Substitutions in a minibinder against a CSD domain-containing protein

The binder covered a patch of β-strands with exposed aromatic and aliphatic side chains, bordered by loops rich in charged residues. This surface belongs to a CSD domain-containing protein from a marine sediment metagenome.

Target sequence, possibly one domain of the full protein: MTELDNDRTGQILWFDPRKGIGFIGRDNGEKDLFVHWSNIDMDGFKTLKPGQIVSFDLGENHRGVQAVQVKIIKDVEDSEDEESKE

Starting binder, 93 residues: ESEELREQRLVFDKMFDTAFLLLEALENRPSEEAAEVYKAWFNFLQAYNKFYRAIQRGDEEEARKEMKKLKKYYRKLLKAAKEVLEKEEEEAQ

The two are predicted to dock like this:
């Protein structure tokens, strides 16, 4: 609960691995955050999948606000959508 | 999704690539004219996000609504970027 109450966590809404872009949804009612692959903190090919829970920092510049230092903190399970877990 | 929406996604992919390159070309330009480019870019990103989410849900009605916004903000972005780039060429001469 408290780990997921961090205002720097959210869930991947969608990610296009071809363009390396996507958006993070936030439970706190804030706007969805743009994420670019170059700001994903992982080894290997930087990509994300819908449903993953991530942590991030807010990067702000004249273009607006986006997610930086994005890290996966909870991965998705196979066929998690619409089916009960376990 | 319908064939039409699938084809439009390819068009929007190209629009995004063009917009992103324009943003890179203008990244350190805090002028009032660049502010219009960034405003259009922000609105374009919002519509792009909503379009992709609608496609993932199979919500073709919302997807078509967001398509209209994508095209509108793309045109605004191109116009604003053109004005900034033309003005800089004149000032550099």
């Amino acid at each position: 609960m408290t780990e997921l109450d961090n205002d720097r966590t959210g869930q991947i809404l969608w990610f296009d691995p071809r363009k390396g872009i996507g958006f993070i949804g936030r439970d706190n009612g804030e706007k969805d955050l743009f994420v670019h692959w170059s700001n994903i903190d992982m080894d290997g090919f930087k990509t994300l999948k819908p449903g993953q829970i991530v942590s991030f920092d807010l990067g702000e510049n004249h273009r607006g606000v986006q997610a930086v230092q994005v890290k996966i903190i909870k991965d998705v399970e196979d066929s998690e959508d619409e089916e009960s877990k376990e | 999704e319908s064939e039409e929406l699938r084809e439009q996604r390819l068009v929007f992919d190209k629009m995004f690539d063009t917009a992103f390159l324009l943003l890179e070309a203008l990244e350190n330009r805090p002028s009032e004219e660049a502010a219009e480019v960034y405003k259009a870019w922000f609105n374009f990103l919002q519509a792009y996000n909503k379009f992709y989410r609608a496609i993932q849900r199979g919500d073709e009605e919302e997807a078509r609504k967001e398509m209209k916004k994508l095209k509108k903000y793309y045109r605004k972005l191109l116009k604003a970027a053109k004005e900034v780039l033309e003005k800089e060429e004149e000032e550099a001469q």

Binder helices 1 and 2 lay across target strand residues L13, W14, I21, F23, F34 and H36, and reached loop residues including K19, D32, H62 and R63. All structures and binding effects here were computed, and none were measured. Each design was built from and compared with the best so far, called the working design.

1. L23D replaced a helix 1 leucine that rested against target R63. The substitution appeared to have no effect on predicted binding. The aspartate kept that contact and added a salt bridge, while binder D13 lost its bridge to target R18. The new, probably exposed ion pair may have been worth little. Leucine stayed.

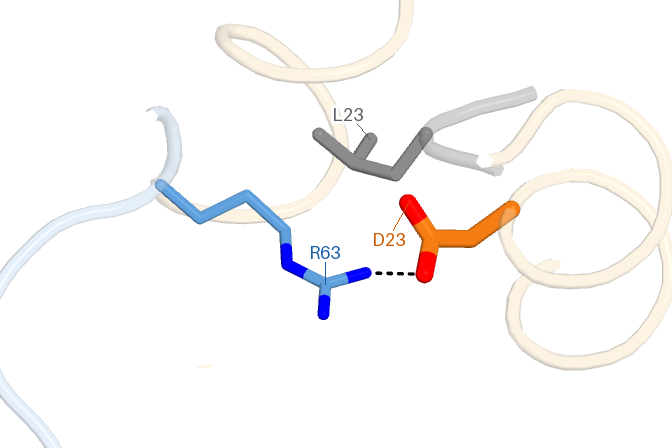
L23D beside target R63, with the old side chain gray, the new one orange and target residues blue. Dashes in these pictures mark polar contacts in a single prediction; the description keeps to bonds found in a majority of the models.

2. F16R and Y38E put charges in place of a helix 1 ring touching target I21 and F34 and a helix 2 ring touching target H62 and R63. This binder was expected to bind far less avidly than the working design. It could not be placed reliably on the target. Charge against the hydrophobic strands was a plausible cause, though neither substitution was tested alone.

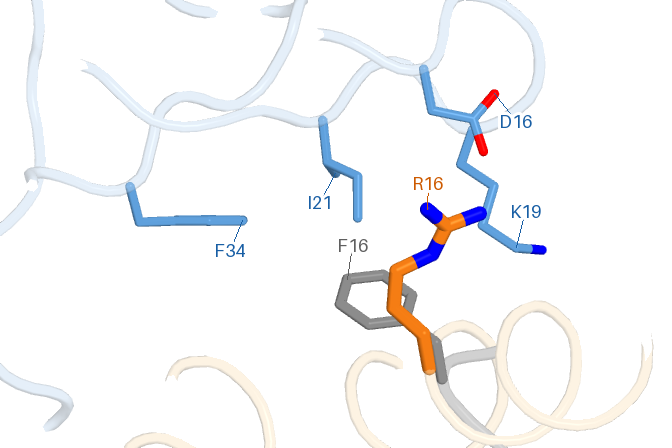
F16R laid onto the earlier design's pose, with target D16, K19, I21 and F34.

3. Q56D changed a helix 2 glutamine lying against target W14. For predicted binding, it was harmful. No dependable binding geometry emerged, so a poor fit between the short, charged side chain and the indole ring was only a guess.

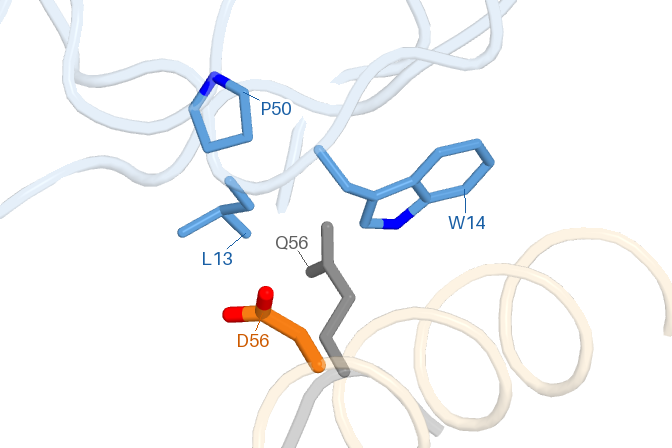
Q56D with target L13, W14 and P50.

4. D13E and N49Q each lengthened a side chain. Binder D13, on helix 1, contacted target R18 and K19 near D16, while N49, on helix 2, hydrogen-bonded to target W14 and D32 and touched F23. The pair appeared to impair predicted binding severely, leaving the binder's position uncertain. Glutamine may have overshot the hydrogen bonds, but D13E could also have contributed.

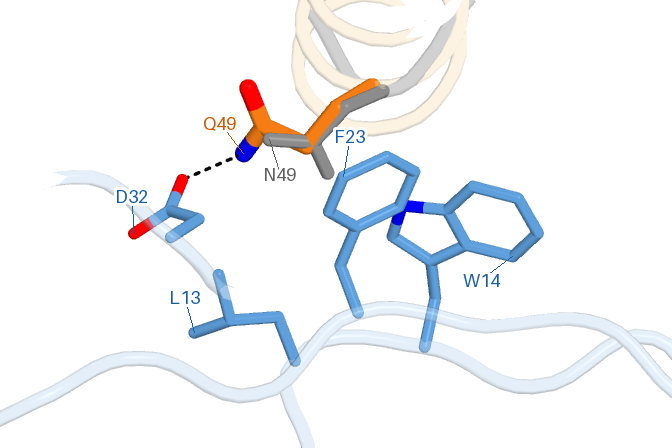
N49Q with target L13, W14, F23 and D32.

5. Y38F removed the hydroxyl from the ring against target H62 and R63. This binder was expected to bind about as avidly as the working design. Phenylalanine kept both contacts, suggesting that the hydroxyl added little. Tyrosine was retained.

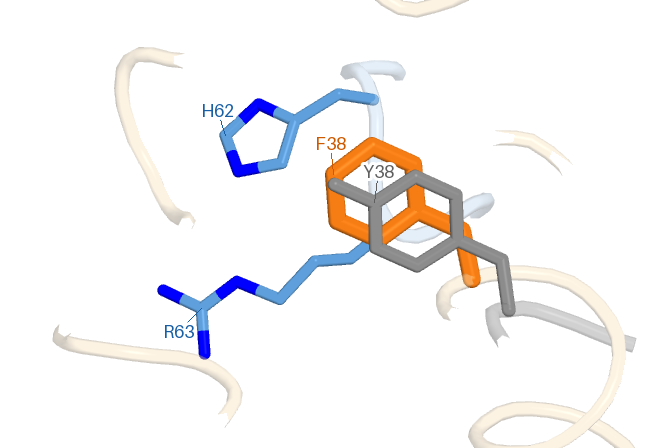
Y38F with target H62 and R63.

6. R53F replaced a helix 2 arginine that lay along target L13 and W14 and formed a salt bridge with D32. For modelled binding, it was very harmful. With no trustworthy complex, the contacts could not distinguish a lost charge from a badly fitting ring.

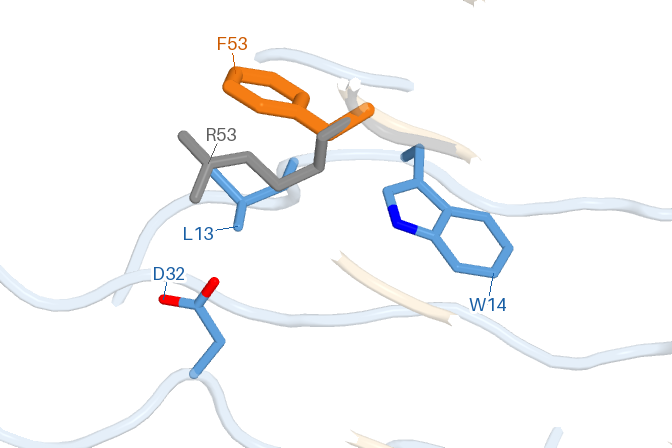
R53F with target L13, W14 and D32.

7. E27A trimmed a helix 1 glutamate that had a salt bridge to target R63 and a backbone hydrogen bond to H62. It appeared to leave predicted binding unchanged. Alanine simply leaned on H62, so those polar interactions were probably dispensable. The substitution was not carried forward.

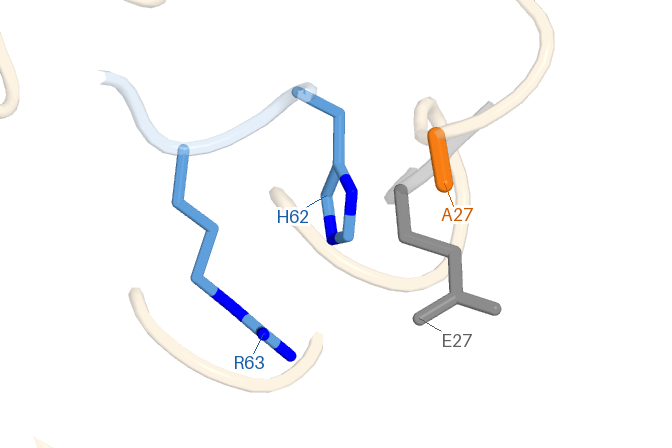
E27A with target H62 and R63.

8. Q56A shortened the glutamine on target W14, and K82G changed a helix 3 lysine with no lasting target contact. This binder was expected to bind about as avidly as the working design, which stayed in place. Neither new residue engaged the target steadily. The cost of Q56D therefore probably came from introducing aspartate, more than from losing glutamine.

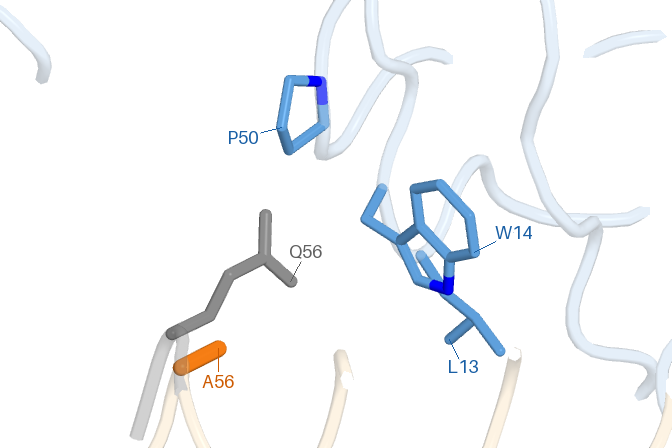
Q56A with target L13, W14 and P50.

9. E33P altered a binder loop residue with no stable target contact, and Y52I replaced a helix 2 tyrosine against target W14. For predicted binding, the pair was highly beneficial, and this became the working design. Isoleucine still met W14, while target K19 gained a salt bridge from binder D13 and packing from F16. Binder F42 left target K31. Isoleucine may have seated better on the indole, or proline may have stiffened the loop, but their effects were not separated.

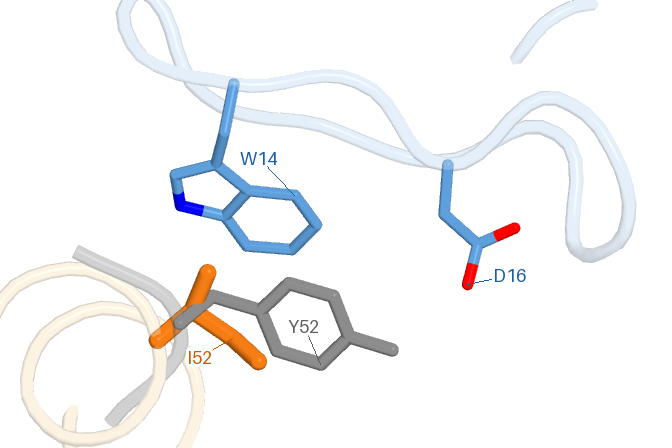
Y52I with target W14 and D16.

10. F16M replaced the ring now against target K19 and I21, and W41T replaced a helix 2 tryptophan that only grazed target R63. Together they appeared to weaken predicted binding greatly. Methionine kept the same partners and threonine had no steady ones, but binder F20 slid from target H36 to I21, and binder L23 lost R63. Either large ring may have helped to position the helices.

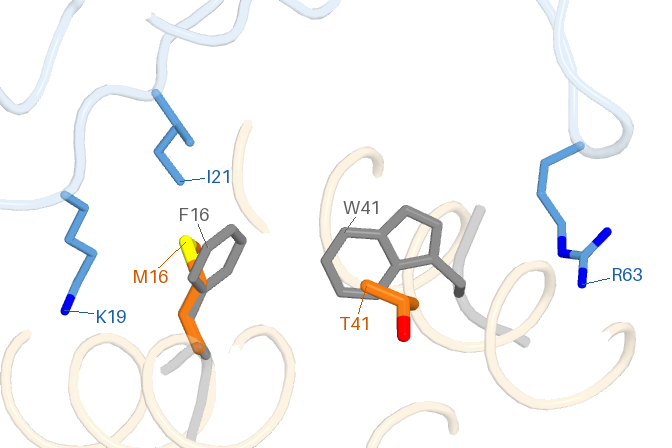
F16M and W41T with target K19, I21 and R63.

11. Y38I exchanged the ring on target H62 and R63 for a branched aliphatic side chain. This binder was expected to bind less avidly than the working design. Isoleucine touched the same residues, and binder F42 regained target K31, so lost contacts did not explain the result. Since phenylalanine had been tolerated, a flat ring probably suited the planar histidine and arginine groups better.

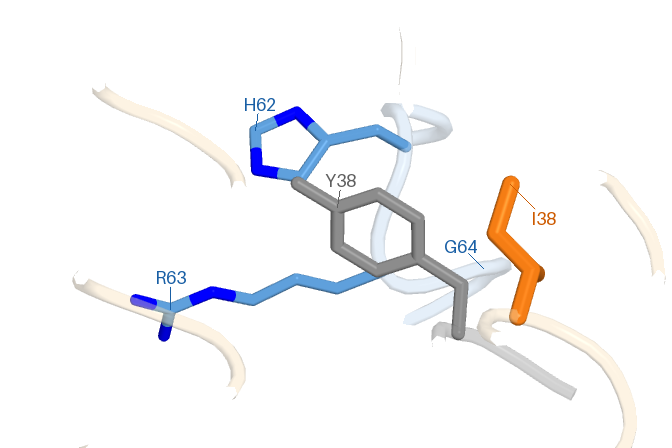
Y38I with target H62, R63 and G64.

12. R53M removed the charge from the side chain spanning target L13, W14 and D32. For computed binding, it was inconsequential, and arginine stayed. Methionine kept only the L13 contact, suggesting that the salt bridge was optional. A long, flexible chain seemed sufficient, which the rigid phenylalanine tried earlier could not supply.

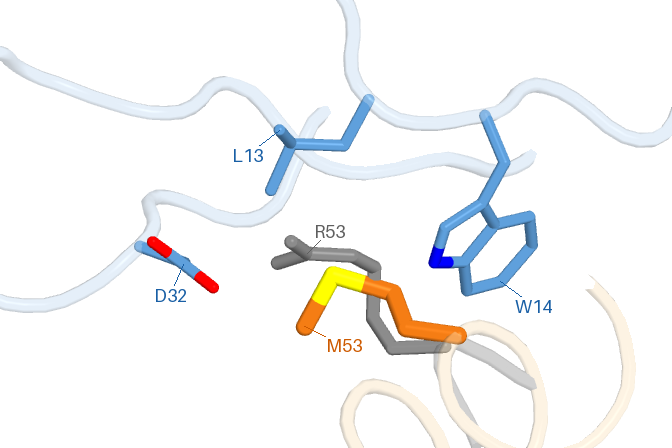
R53M with target L13, W14 and D32.

13. F20E put an acid in place of the helix 1 ring on target H36, and R53S shortened the arginine on target L13, W14 and D32. The pair appeared to impair predicted binding heavily, and no reliable bound arrangement was found. Both substitutions removed nonpolar surface, so either could have been responsible.

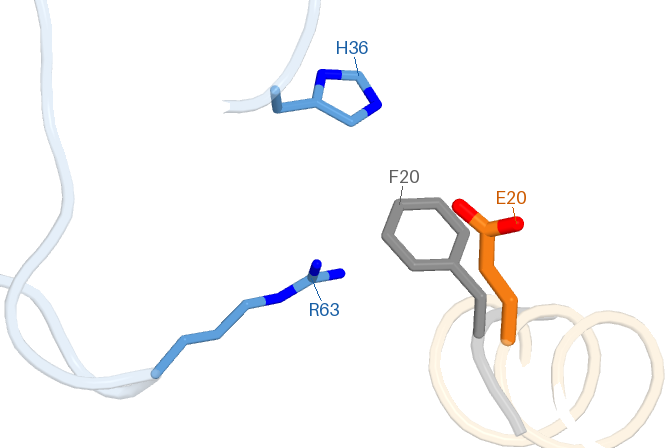
F20E laid onto the earlier design's pose, with target H36 and R63.

14. D13K reversed a charge that paired with target K19 near D16, and Y38R replaced the ring on target H62 and R63. This binder was expected to bind much less avidly than the working design. The lysine bridged to D16 but sat near the positive K19, the new arginine made no lasting contact, and binder F20 left target H36. Repulsion from target K19 or R63, or the missing ring, could have explained the loss.

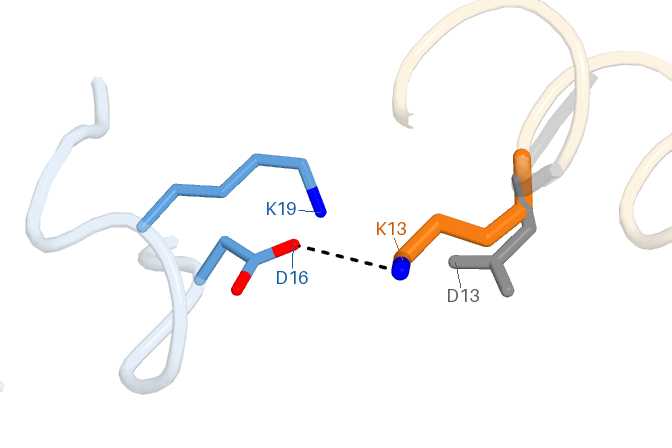
D13K with target D16 and K19, the old binder laid onto the new pose.

15. R53A cut the arginine on target L13, W14 and D32 back to a methyl group. For predicted binding, it was very damaging. Alanine only brushed W14, and target K19 lost its salt bridge with binder D13 and its packing with F16. Given the methionine result, reaching target L13 probably helped to steady the wider interface.

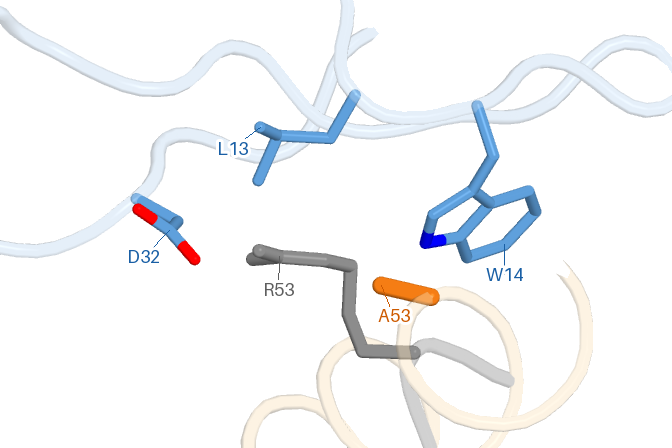
R53A with target L13, W14 and D32.

16. D13S neutralized the aspartate that held target K19 through packing, a salt bridge and a backbone hydrogen bond, close to the acidic target D16. It appeared to improve predicted binding and joined the working design. Serine kept the backbone bond and made another hydrogen bond to K19. The likely gain was relief from D16 repulsion, without the positive charge that lysine had placed beside K19.

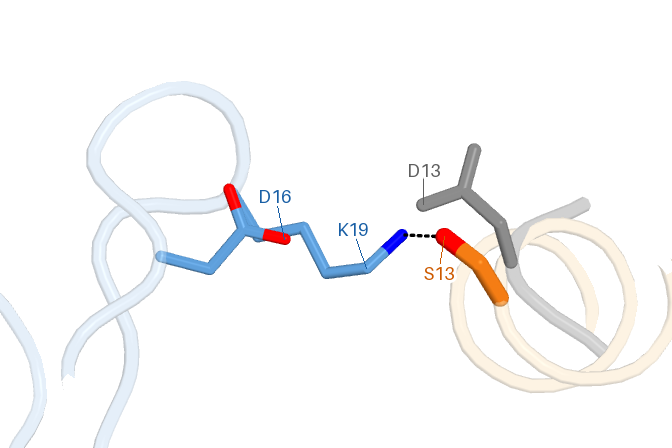
D13S with target D16 and K19.

17. L23D replaced the leucine on target R63, and I52Y restored tyrosine in place of the isoleucine on target W14. This binder was expected to bind far less avidly than the working design. The aspartate bridged to R63 and the tyrosine met W14, but the binder shifted and its S13 lost the hydrogen bonds to target K19. I52Y was the likelier cause, since L23D alone had been neutral, although in the starting background.

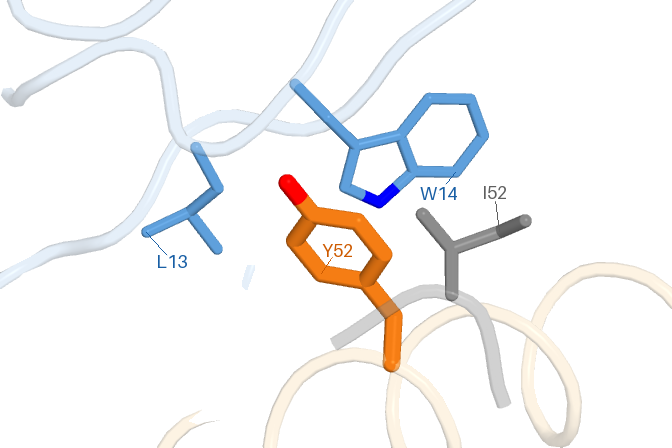
I52Y with target L13 and W14.

The best design overall was design 16, carrying D13S, E33P and Y52I. It was predicted to bind far better than the starting binder, with a confidently modelled interface.

Final sequence: ESEELREQRLVFSKMFDTAFLLLEALENRPSEPAAEVYKAWFNFLQAYNKFIRAIQRGDEEEARKEMKKLKKYYRKLLKAAKEVLEKEEEEAQ

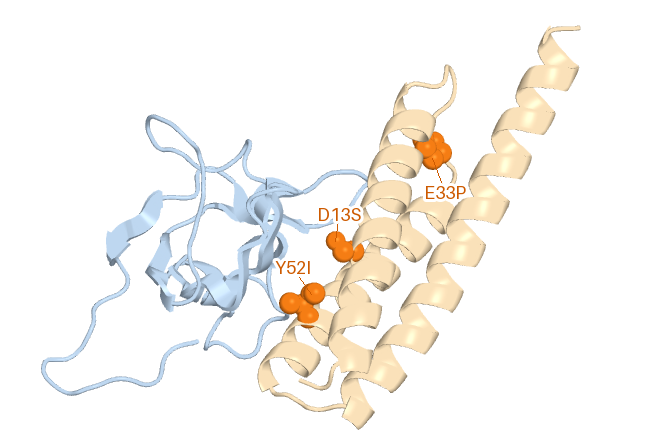
The final complex, with the target pale blue, the binder pale orange and the side chains changed by D13S, E33P and Y52I as orange spheres.

On binder helix 2, the predictions favored nonpolar cover for target W14 and L13: isoleucine at 52, which arrived together with the loop proline at 33, and a long, flexible arginine or methionine at 53. They also favored an aromatic ring at 38 against target H62 and R63. On helix 1, they favored a small, neutral hydrogen-bonding residue at 13, between target D16 and K19.

Binder F16 on target I21 and K19, F20 on target H36, and N49 bonded to target W14 and D32 looked worth keeping, though each was changed only alongside another substitution. Binder D17, L45 and Y48 also sat in the interface but were never varied.

The predictions disfavored alanine or phenylalanine at 53, isoleucine at 38, aspartate at 56, and designs that traded interface rings for charges. Adding a salt bridge at 23 or removing one at 27 or 53 could leave computed binding unchanged, so well-fitted packing seemed to matter more here than extra ion pairs.